# A nanobody against a Nocardioides camelysin

The starting design was a 122-residue nanobody (VHH) set against camelysin metallo-endopeptidase from Nocardioides, possibly a single domain of it.

Target sequence: MTRPGTHRRPPRRAARSRSGAGVRLATSLALVAGAAAVAGLGTYGSFTSSTSASESLAAGEVKLDLTNQAAQGFNVAATGLVPGDSAQRAVQLTRSAATEAFGSVLLSTTGAGPLVTDAQGLKIAVDQCTVPWTKVNNTMVLSCSGTTTTVLTTRPVVMTGQALAPVTTSLNGTGAAANLRVTLSLPTEAGNNLQGAAATIGFTFDATQRAAQAR

Starting nanobody: QVQLVESGGGLVQAGGSLRLSCAASGLTIIYYSLGWFRQAPGKEREFVAAISKFLDTDYADSVKGRFTISRDNSKNTQYLQMNSLKPEDTAVYYCAAGRTSNYYGEEDMDYWGQGTQVTVSS

Computed backbone of the complex, before any changes:
Amino acid sequence: MTRPGTHRRPPRRAARSRSGAGVRLATSLALVAGAAAVAGLGTYGSFTSSTSASESLAAGEVKLDLTNQAAQGFNVAATGLVPGDSAQRAVQLTRSAATEAFGSVLLSTTGAGPLVTDAQGLKIAVDQCTVPWTKVNNTMVLSCSGTTTTVLTTRPVVMTGQALAPVTTSLNGTGAAANLRVTLSLPTEAGNNLQGAAATIGFTFDATQRAAQAR
Amino acid sequence: QVQLVESGGGLVQAGGSLRLSCAASGLTIIYYSLGWFRQAPGKEREFVAAISKFLDTDYADSVKGRFTISRDNSKNTQYLQMNSLKPEDTAVYYCAAGRTSNYYGEEDMDYWGQGTQVTVSS
Repeated sequence: MTRPGTHRRPPRRAARSRSGAGVRLATSLALVAGAAAVAGLGTYGSFTSSTSASESLAAGEVKLDLTNQAAQGFNVAATGLVPGDSAQRAVQLTRSAATEAFGSVLLSTTGAGPLVTDAQGLKIAVDQCTVPWTKVNNTMVLSCSGTTTTVLTTRPVVMTGQALAPVTTSLNGTGAAANLRVTLSLPTEAGNNLQGAAATIGFTFDATQRAAQAR
Repeated sequence: QVQLVESGGGLVQAGGSLRLSCAASGLTIIYYSLGWFRQAPGKEREFVAAISKFLDTDYADSVKGRFTISRDNSKNTQYLQMNSLKPEDTAVYYCAAGRTSNYYGEEDMDYWGQGTQVTVSS
């Protein structure tokens, strides 16, 4: 066996957690140090797990069936990012044949702490592919063998009610699916105080009724 | 000094299970993509499994559905659960850690363990 590559290691600085103003009512999450906490944050709503031991070995993808009756979503633990890092996750949204076409699909995201509030904190981009995203061999990099459409250009990670027009079009189309690549990134300009900071980023997709034409 | 130390290898009958552990010191695994590779006698080292900082995973086709990689950042340790073992899984297993978020090829790994032997008898 030959030695691994010689890529430079990123700088190390002690992570600083935000001091909480509250007392001790942070009983949510249990902040459970384990990988289980991160795995447990992958789904809620009608999609209960994206990473069961056997089934997740091939996929690693989040799948959500959207309806106009309830928002669907998942959580991502963002930990261990250093300036210049990015990470990608495949998300497939579907609309069943029984569900009426949507008026819009809105994305809301939540998060707290300096990783999300700093101007140089986490950024998000969303792209859509006409077919499911696939990993480049021996990487977590997601590639599209079909046609890519930009859904959201890079922006701060937290948003409320952001319309995803290309996603609505795909879900209302023949295939009734939208194949998304979510990219989270920490800018190269991020301060050392953000290195090693953690946040739980909640993603919520809300599909709404068609406006005004038949209602 | 960075060390990755594998444990949990050994001799097992075909159809059996083993759990490999890889404890890290001198680095904090939350900043790394983690992986397992293996090398059988006379063969090139081959990819087995990887797990990213966001818990996304990938597996070699030969182990999909039988092996599960995981990480416990609080214990600075990664794991490889190996079920339904076959004689062709016999190899020295190496854990590895690389700085990149999305690349886990052999050339992308910065640190390597010394290896633990897994032997699957028929």

All structures and binding effects here came from prediction, so they are plausible estimates rather than measurements. Numbering runs sequentially along each chain, not by an antibody scheme.

In CDR1, Ile30 and Tyr31 lay on target Gly80, with Tyr31 also covering target Val82, Gln195 and Gly196. In CDR2, Phe54 sat among target Ala78, Leu81 and Ala87, while Lys53 and Asp56 formed salt bridges with target Asp85 and Lys135, respectively. CDR3 residues Asn102 to Tyr104 followed the target loop from Asn138 to Val141. Each round altered the parent sequence, meaning the best binder so far.

## CDR3 and the edge of CDR2

In round 1, the sequence containing Gly105→Ser was predicted to bind about as tightly as the parent. Neither residue held a steady target contact, although the pose shifted and binder Tyr31 left target Gln195.

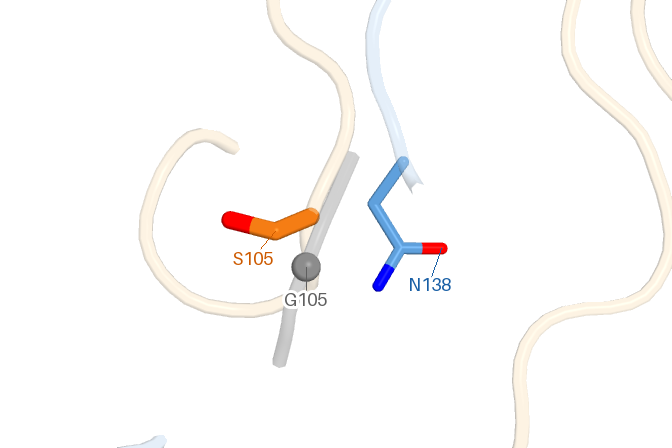
Gly105→Ser near target Asn138, with the old side chain gray, the new one orange and target residues blue. Here and below, any dashes link polar atoms that lie close in one sampled model; the text counts only contacts that most of the models share.

In round 2, Ser101→Gly weakened predicted binding. The serine had only grazed target Asp85 and Ser86, yet the glycine variant could not be placed reliably. Glycine's backbone freedom may have loosened CDR3 just ahead of its contacting residues.

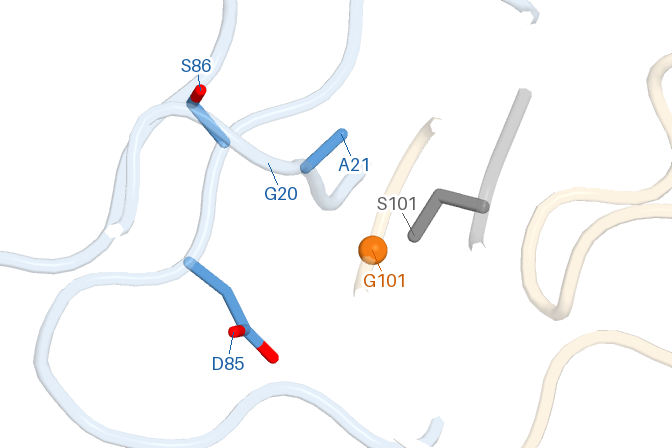
Ser101→Gly with target Gly20, Ala21, Asp85 and Ser86.

The Thr100→His variant of round 3 was much like the parent in modelled binding. Neither side chain engaged the target steadily. Binder Ile30 gained packing on target Thr79, while binder Tyr31 lost target Gln195.

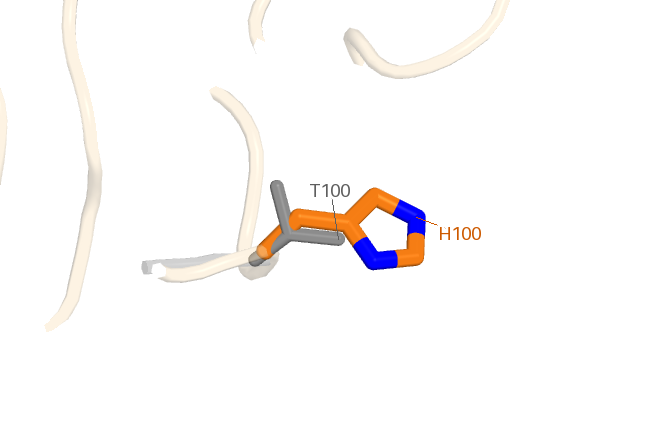
Thr100→His, with the old binder laid onto the new pose and no target residue close enough to draw.

In round 4, the sequence containing Thr57→Val bound with essentially unchanged computed tightness. This CDR2 position gave up a backbone hydrogen bond to target Lys135 for a light touch on target Met140, suggesting that the bond was dispensable.

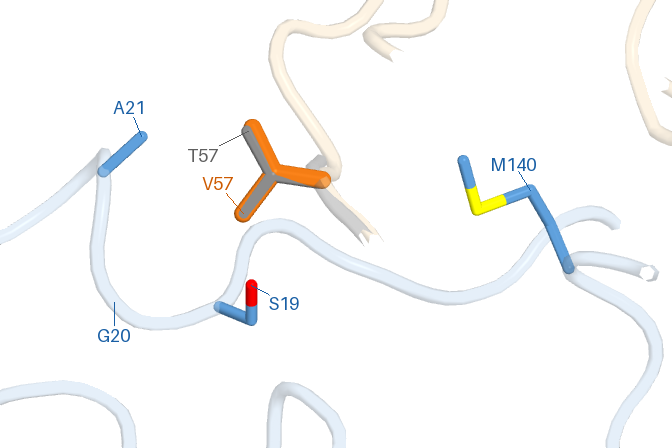
Thr57→Val with target Ser19, Gly20, Ala21 and Met140, the old binder laid onto the new pose.

In round 5, Glu106→Met had no clear effect on predicted binding. The CDR3 glutamate had merely brushed target Thr2, and methionine found no lasting partner, so the charge seemed to matter little.

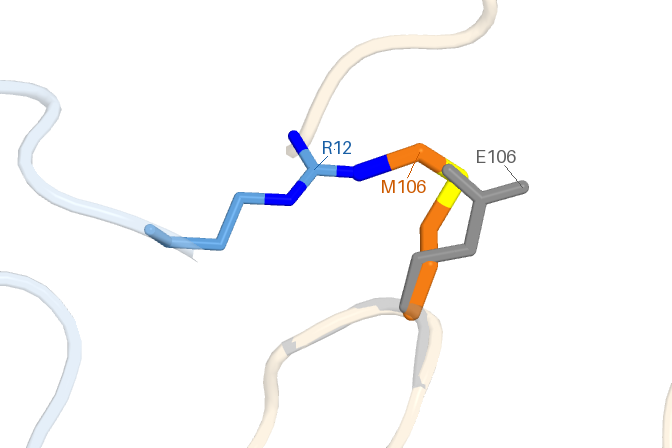
Glu106→Met near target Arg12, the old binder laid onto the new pose.

## Around target Asp85, Lys135 and Met140

The Asp56→Val/Gly105→Trp variant of round 6 was a weaker predicted binder than the parent. Asp56 had paired with target Lys135 and rested on target Met140, whereas Gly105 had no steady contact. The variant had no trustworthy pose, and either the lost charge or the added bulk could have been responsible. The starting design remained the parent.

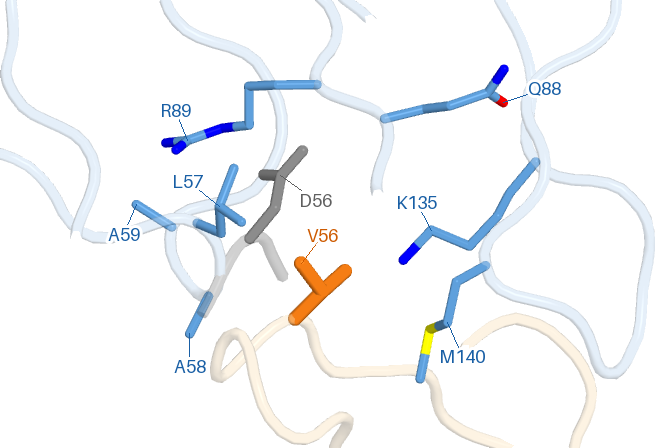
Asp56→Val with target Gln88, Arg89, Lys135 and Met140.

In round 7, the sequence containing Ser101→Pro was predicted to bind far more tightly and became the parent. Serine had skimmed target Asp85 and Ser86, and proline skimmed only Asp85, so direct contact hardly explained the gain. In the shifted pose, binder Lys53 reached target Gly80 and binder Tyr104 made a backbone-to-backbone hydrogen bond with target Asn138, though binder Asn102 left target Val141. Proline's ring restricts the backbone and may have held CDR3 in a suitable shape, which would also fit the loss with flexible glycine.

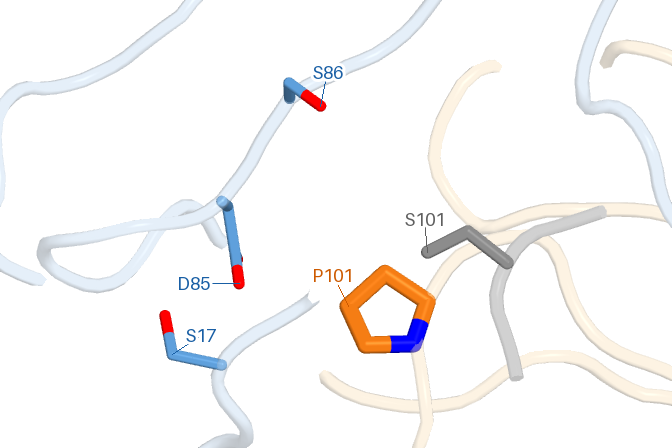
Ser101→Pro with target Ser17, Asp85 and Ser86.

In round 8, Asp58→Phe/Thr100→Ala greatly weakened modelled binding. Asp58 in CDR2 had lain against target Met140, Thr100 had no steady partner, and the variant could not be positioned with confidence. An aromatic ring may have crowded the methionine, but the substitutions were not separated.

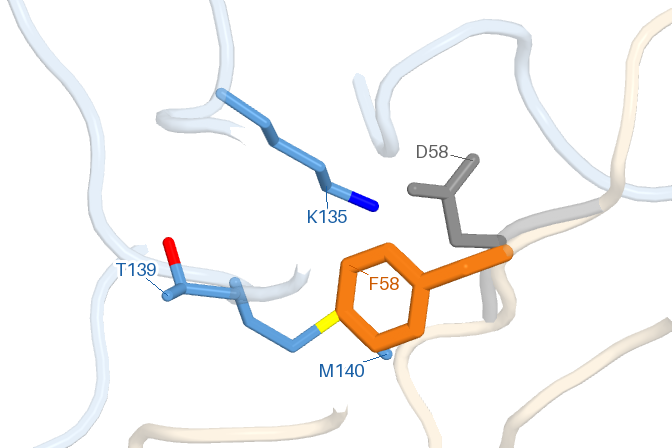
Asp58→Phe with target Lys135, Thr139 and Met140, the variant laid onto the earlier design's pose.

The Asp56→Ser variant of round 9 was computed to be a much weaker binder than the parent. The salt bridge to target Lys135 and packing on target Met140 gave way to glancing contacts with target Gly60, Arg89 and Met140. Since serine is small and polar but neutral, this pointed to a need for the carboxylate, consistent with the earlier valine variant.

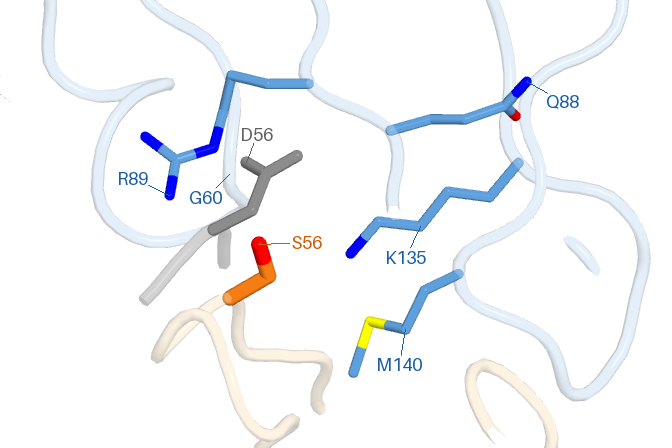
Asp56→Ser with target Gly60, Gln88, Arg89, Lys135 and Met140.

## CDR1

In round 10, the sequence containing Ser33→Leu was predicted to bind more tightly, and Leu33 joined Pro101 in the parent. Serine had made no steady contact, whereas the longer leucine just reached target Met140, plausibly adding nonpolar cover to that side chain. Binder Asn102 regained target Val141, while binder Tyr104 lost its hydrogen bond to the backbone of target Thr139.

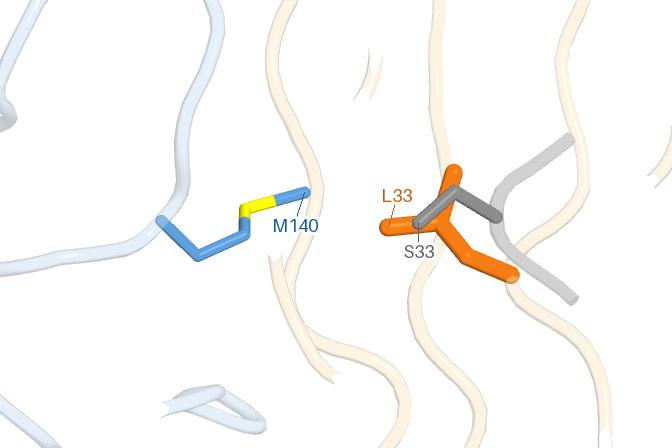
Ser33→Leu beside target Met140.

In round 11, Tyr31→Arg weakened expected binding. Tyrosine had packed against target Gly80, Val82 and Gly196, but arginine only brushed target Gly80, Gln195 and Gly196. A flat ring probably suited this uncharged, glycine-lined patch better than a flexible charged chain.

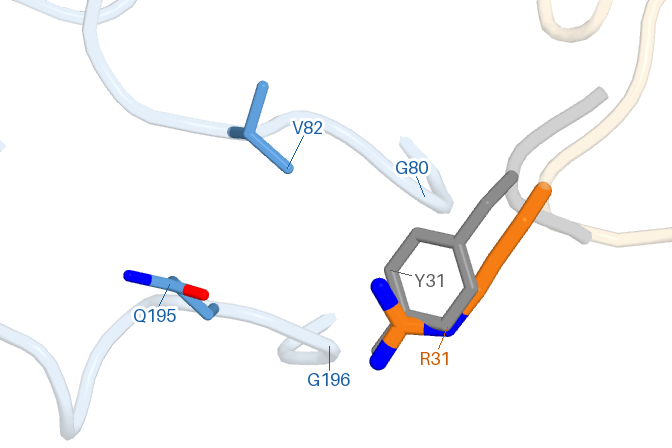
Tyr31→Arg with target Gly80, Val82, Gln195 and Gly196.

## The CDR2 tip and neighbouring CDR3

The Phe54→Leu/Thr100→Val variant of round 12 was about level with the parent in predicted binding and was not kept. Leu54 retained target Ala78 and Ala87 but lost target Leu81 and the backbone hydrogen bond to target Arg89. Position 100 stayed unengaged. Around target Met140, binder Leu33 gained packing as binder Asp58 lost it.

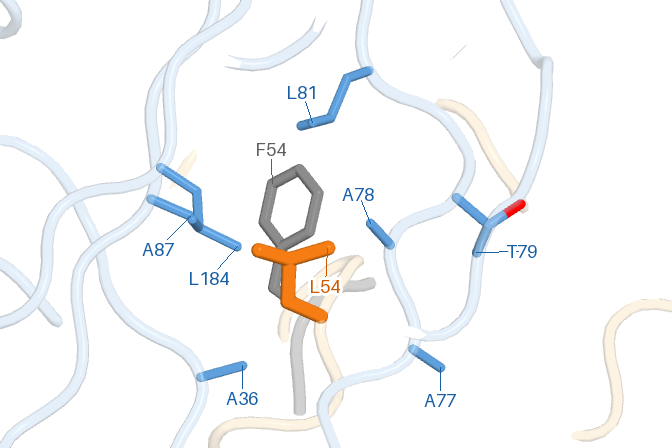
Phe54→Leu with target Ala78, Leu81, Ala87 and Leu184.

In round 13, the sequence containing Arg99→Asp/Pro101→Tyr was modelled as binding far more loosely. Both original residues had touched the target only lightly. Asp99 now formed a salt bridge with target Arg16, and Tyr101 lay against target Thr27, Gly80, Leu81 and Asp85, hydrogen bonding to the target backbone. However, binder Tyr31 left target Val82, binder Lys53 lost its salt bridge to target Asp85, and binder Phe54 lost its bond to target Arg89. The new contacts apparently could not repay the loss of established ones and of proline's rigidity.

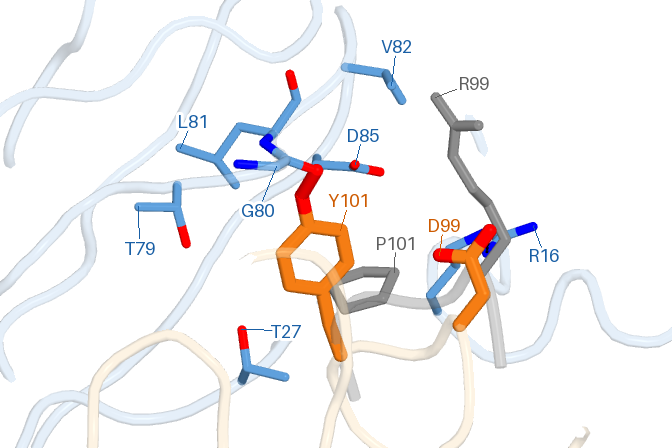
Arg99→Asp/Pro101→Tyr with target Arg16, Thr27, Gly80, Leu81 and Asp85.

In round 14, Leu55→Ile/Gly105→Pro weakened computed binding. Position 55 traded packing on target Ala30 for faint contact with target Ala77 and Arg89, while Pro105 settled on target Asn138, which glycine had only grazed. Binder Asn102 lost target Val141. These contacts did not reveal which substitution carried the cost.

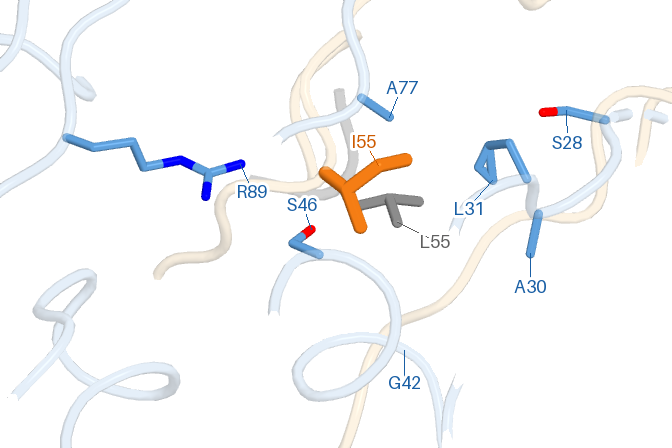
Leu55→Ile with target residues including Ala30, Ala77 and Arg89.

The Phe54→Leu/Thr100→His variant of round 15 was a stronger predicted binder, and both substitutions entered the parent. Leu54 kept target Leu81 and Ala87 but gave up target Ala78 and the backbone bond to target Arg89. Binder Asp56 gained packing and a salt bridge with that arginine, a possible source of the improvement. Round 12 differed only in having Val100, so histidine appeared to matter alongside Leu54. Its role was presumably indirect, since it made no steady contact and had been neutral alone in round 3.

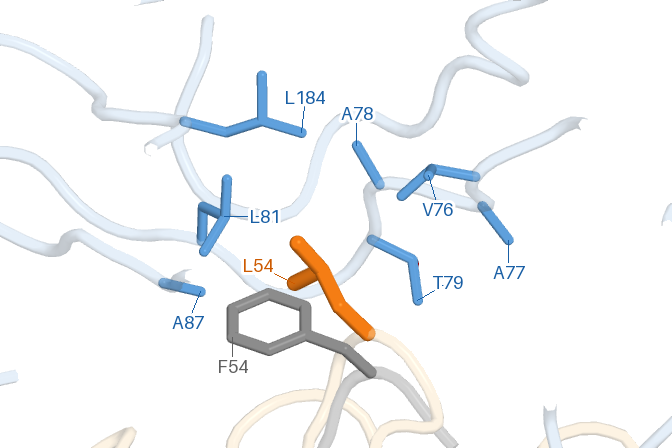
Phe54→Leu with target Val76, Ala78, Leu81 and Ala87.

## Along the target's Met140 loop

In round 16, the sequence containing Leu33→Ala was predicted to bind more loosely. Leu33 by then packed against target Met140. Alanine made no steady contact, and binder Asn102 also lost its packing on the methionine. As with the original serine, a short side chain seemed unable to span the gap.

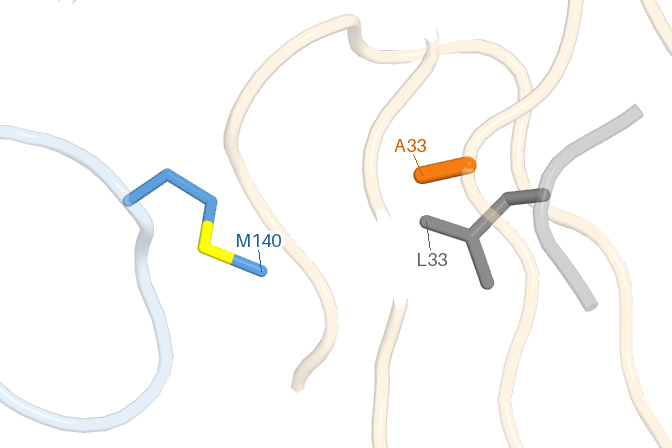
Leu33→Ala beside target Met140.

In round 17, Asn102→Leu left modelled binding about the same and was not carried forward. Leucine lost the hydrogen bond to the backbone of target Ser86 but preserved the main-chain bond to target Met140 and packing on target Met140 and Val141. New contacts from binder Tyr103 to target Val141 and from binder Gly105 to the backbone of target Asn138 may have compensated.

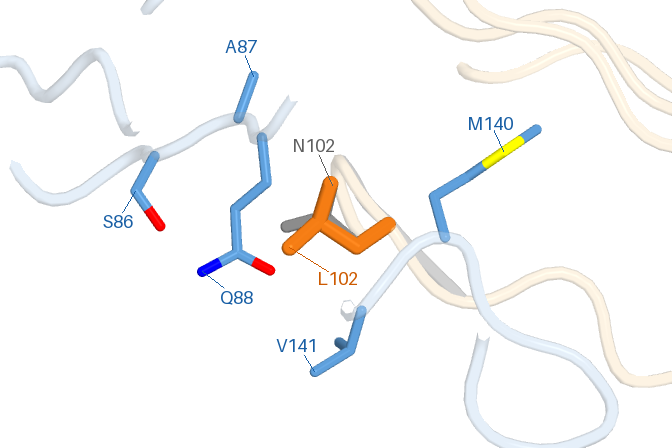
Asn102→Leu with target Ser86, Met140 and Val141, the old binder laid onto the new pose.

The Pro101→Ala/Asn102→Gly variant of round 18 was a weaker computed binder than the parent. Position 101 moved from target Asp85 to target Ala39. Gly102 kept the main-chain bond to target Met140 but lost asparagine's packing and its bond to target Ser86. Binder Asp56 and Asp58 also lost packing on target Arg89 and Met140, respectively. A floppier loop, reduced packing or both could explain the result.

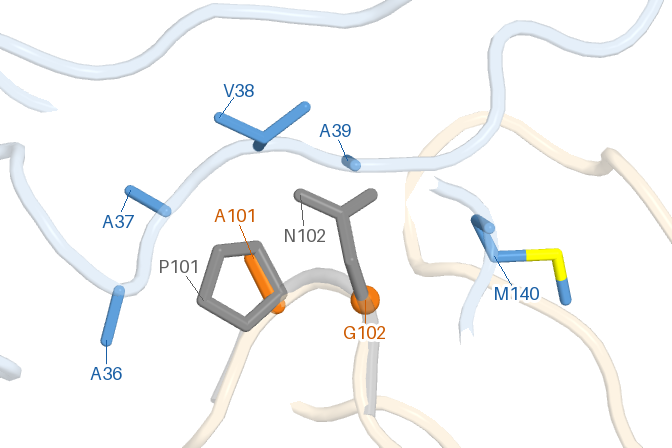
Pro101→Ala/Asn102→Gly with target Ala36 to Ala39 and Met140, the old binder laid onto the new pose.

## The whole interface

The best design came from round 15 and carried Ser33→Leu/Phe54→Leu/Thr100→His/Ser101→Pro. It was predicted to bind far better than the start, with a confidently modelled interface.

Final nanobody: QVQLVESGGGLVQAGGSLRLSCAASGLTIIYYLLGWFRQAPGKEREFVAAISKLLDTDYADSVKGRFTISRDNSKNTQYLQMNSLKPEDTAVYYCAAGRHPNYYGEEDMDYWGQGTQVTVSS

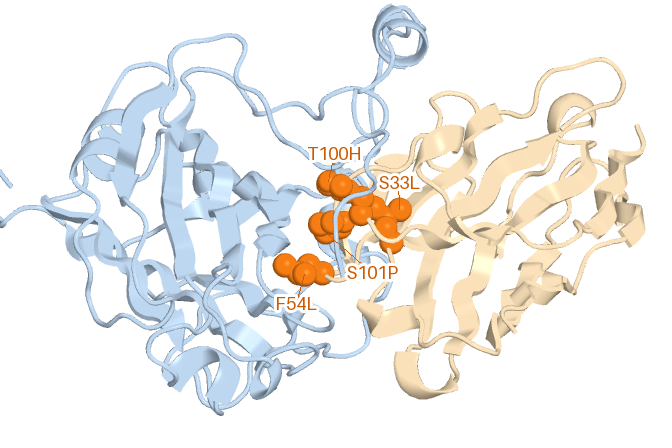
The final complex, with the target pale blue, the binder pale orange and side chains that differ from the start as orange spheres.

The predictions favored a binder that surrounded target Met140, using Leu33, Ser52, Asp56, Asp58, Asn102 and Tyr104, and paired its CDR3 backbone with that target loop. Proline at binder position 101 gave the largest step, probably by shaping CDR3. The binder also did best with a hydrophobic side chain of leucine's reach at 33, an aromatic ring at 31 over target Gly80 and Val82, and an acid at 56 between target Lys135 and Arg89. Binder Lys53 paired with target Asp85, though it was never varied. Binder position 54 accepted phenylalanine or leucine against target Leu81 and Ala87, with leucine favored in company with His100, and position 102 accepted asparagine or leucine.

The predictions argued against giving the binder glycine at 101, a neutral residue at 56, a short side chain at 33 or arginine at 31. Phe58, Gly102, Asp99/Tyr101 and Ile55/Pro105 also looked risky, although each appeared only in a double substitution. Single changes at binder positions 57, 105 and 106 made little predicted difference, and new contacts did not help when they displaced the established CDR1 packing and CDR2 salt bridge.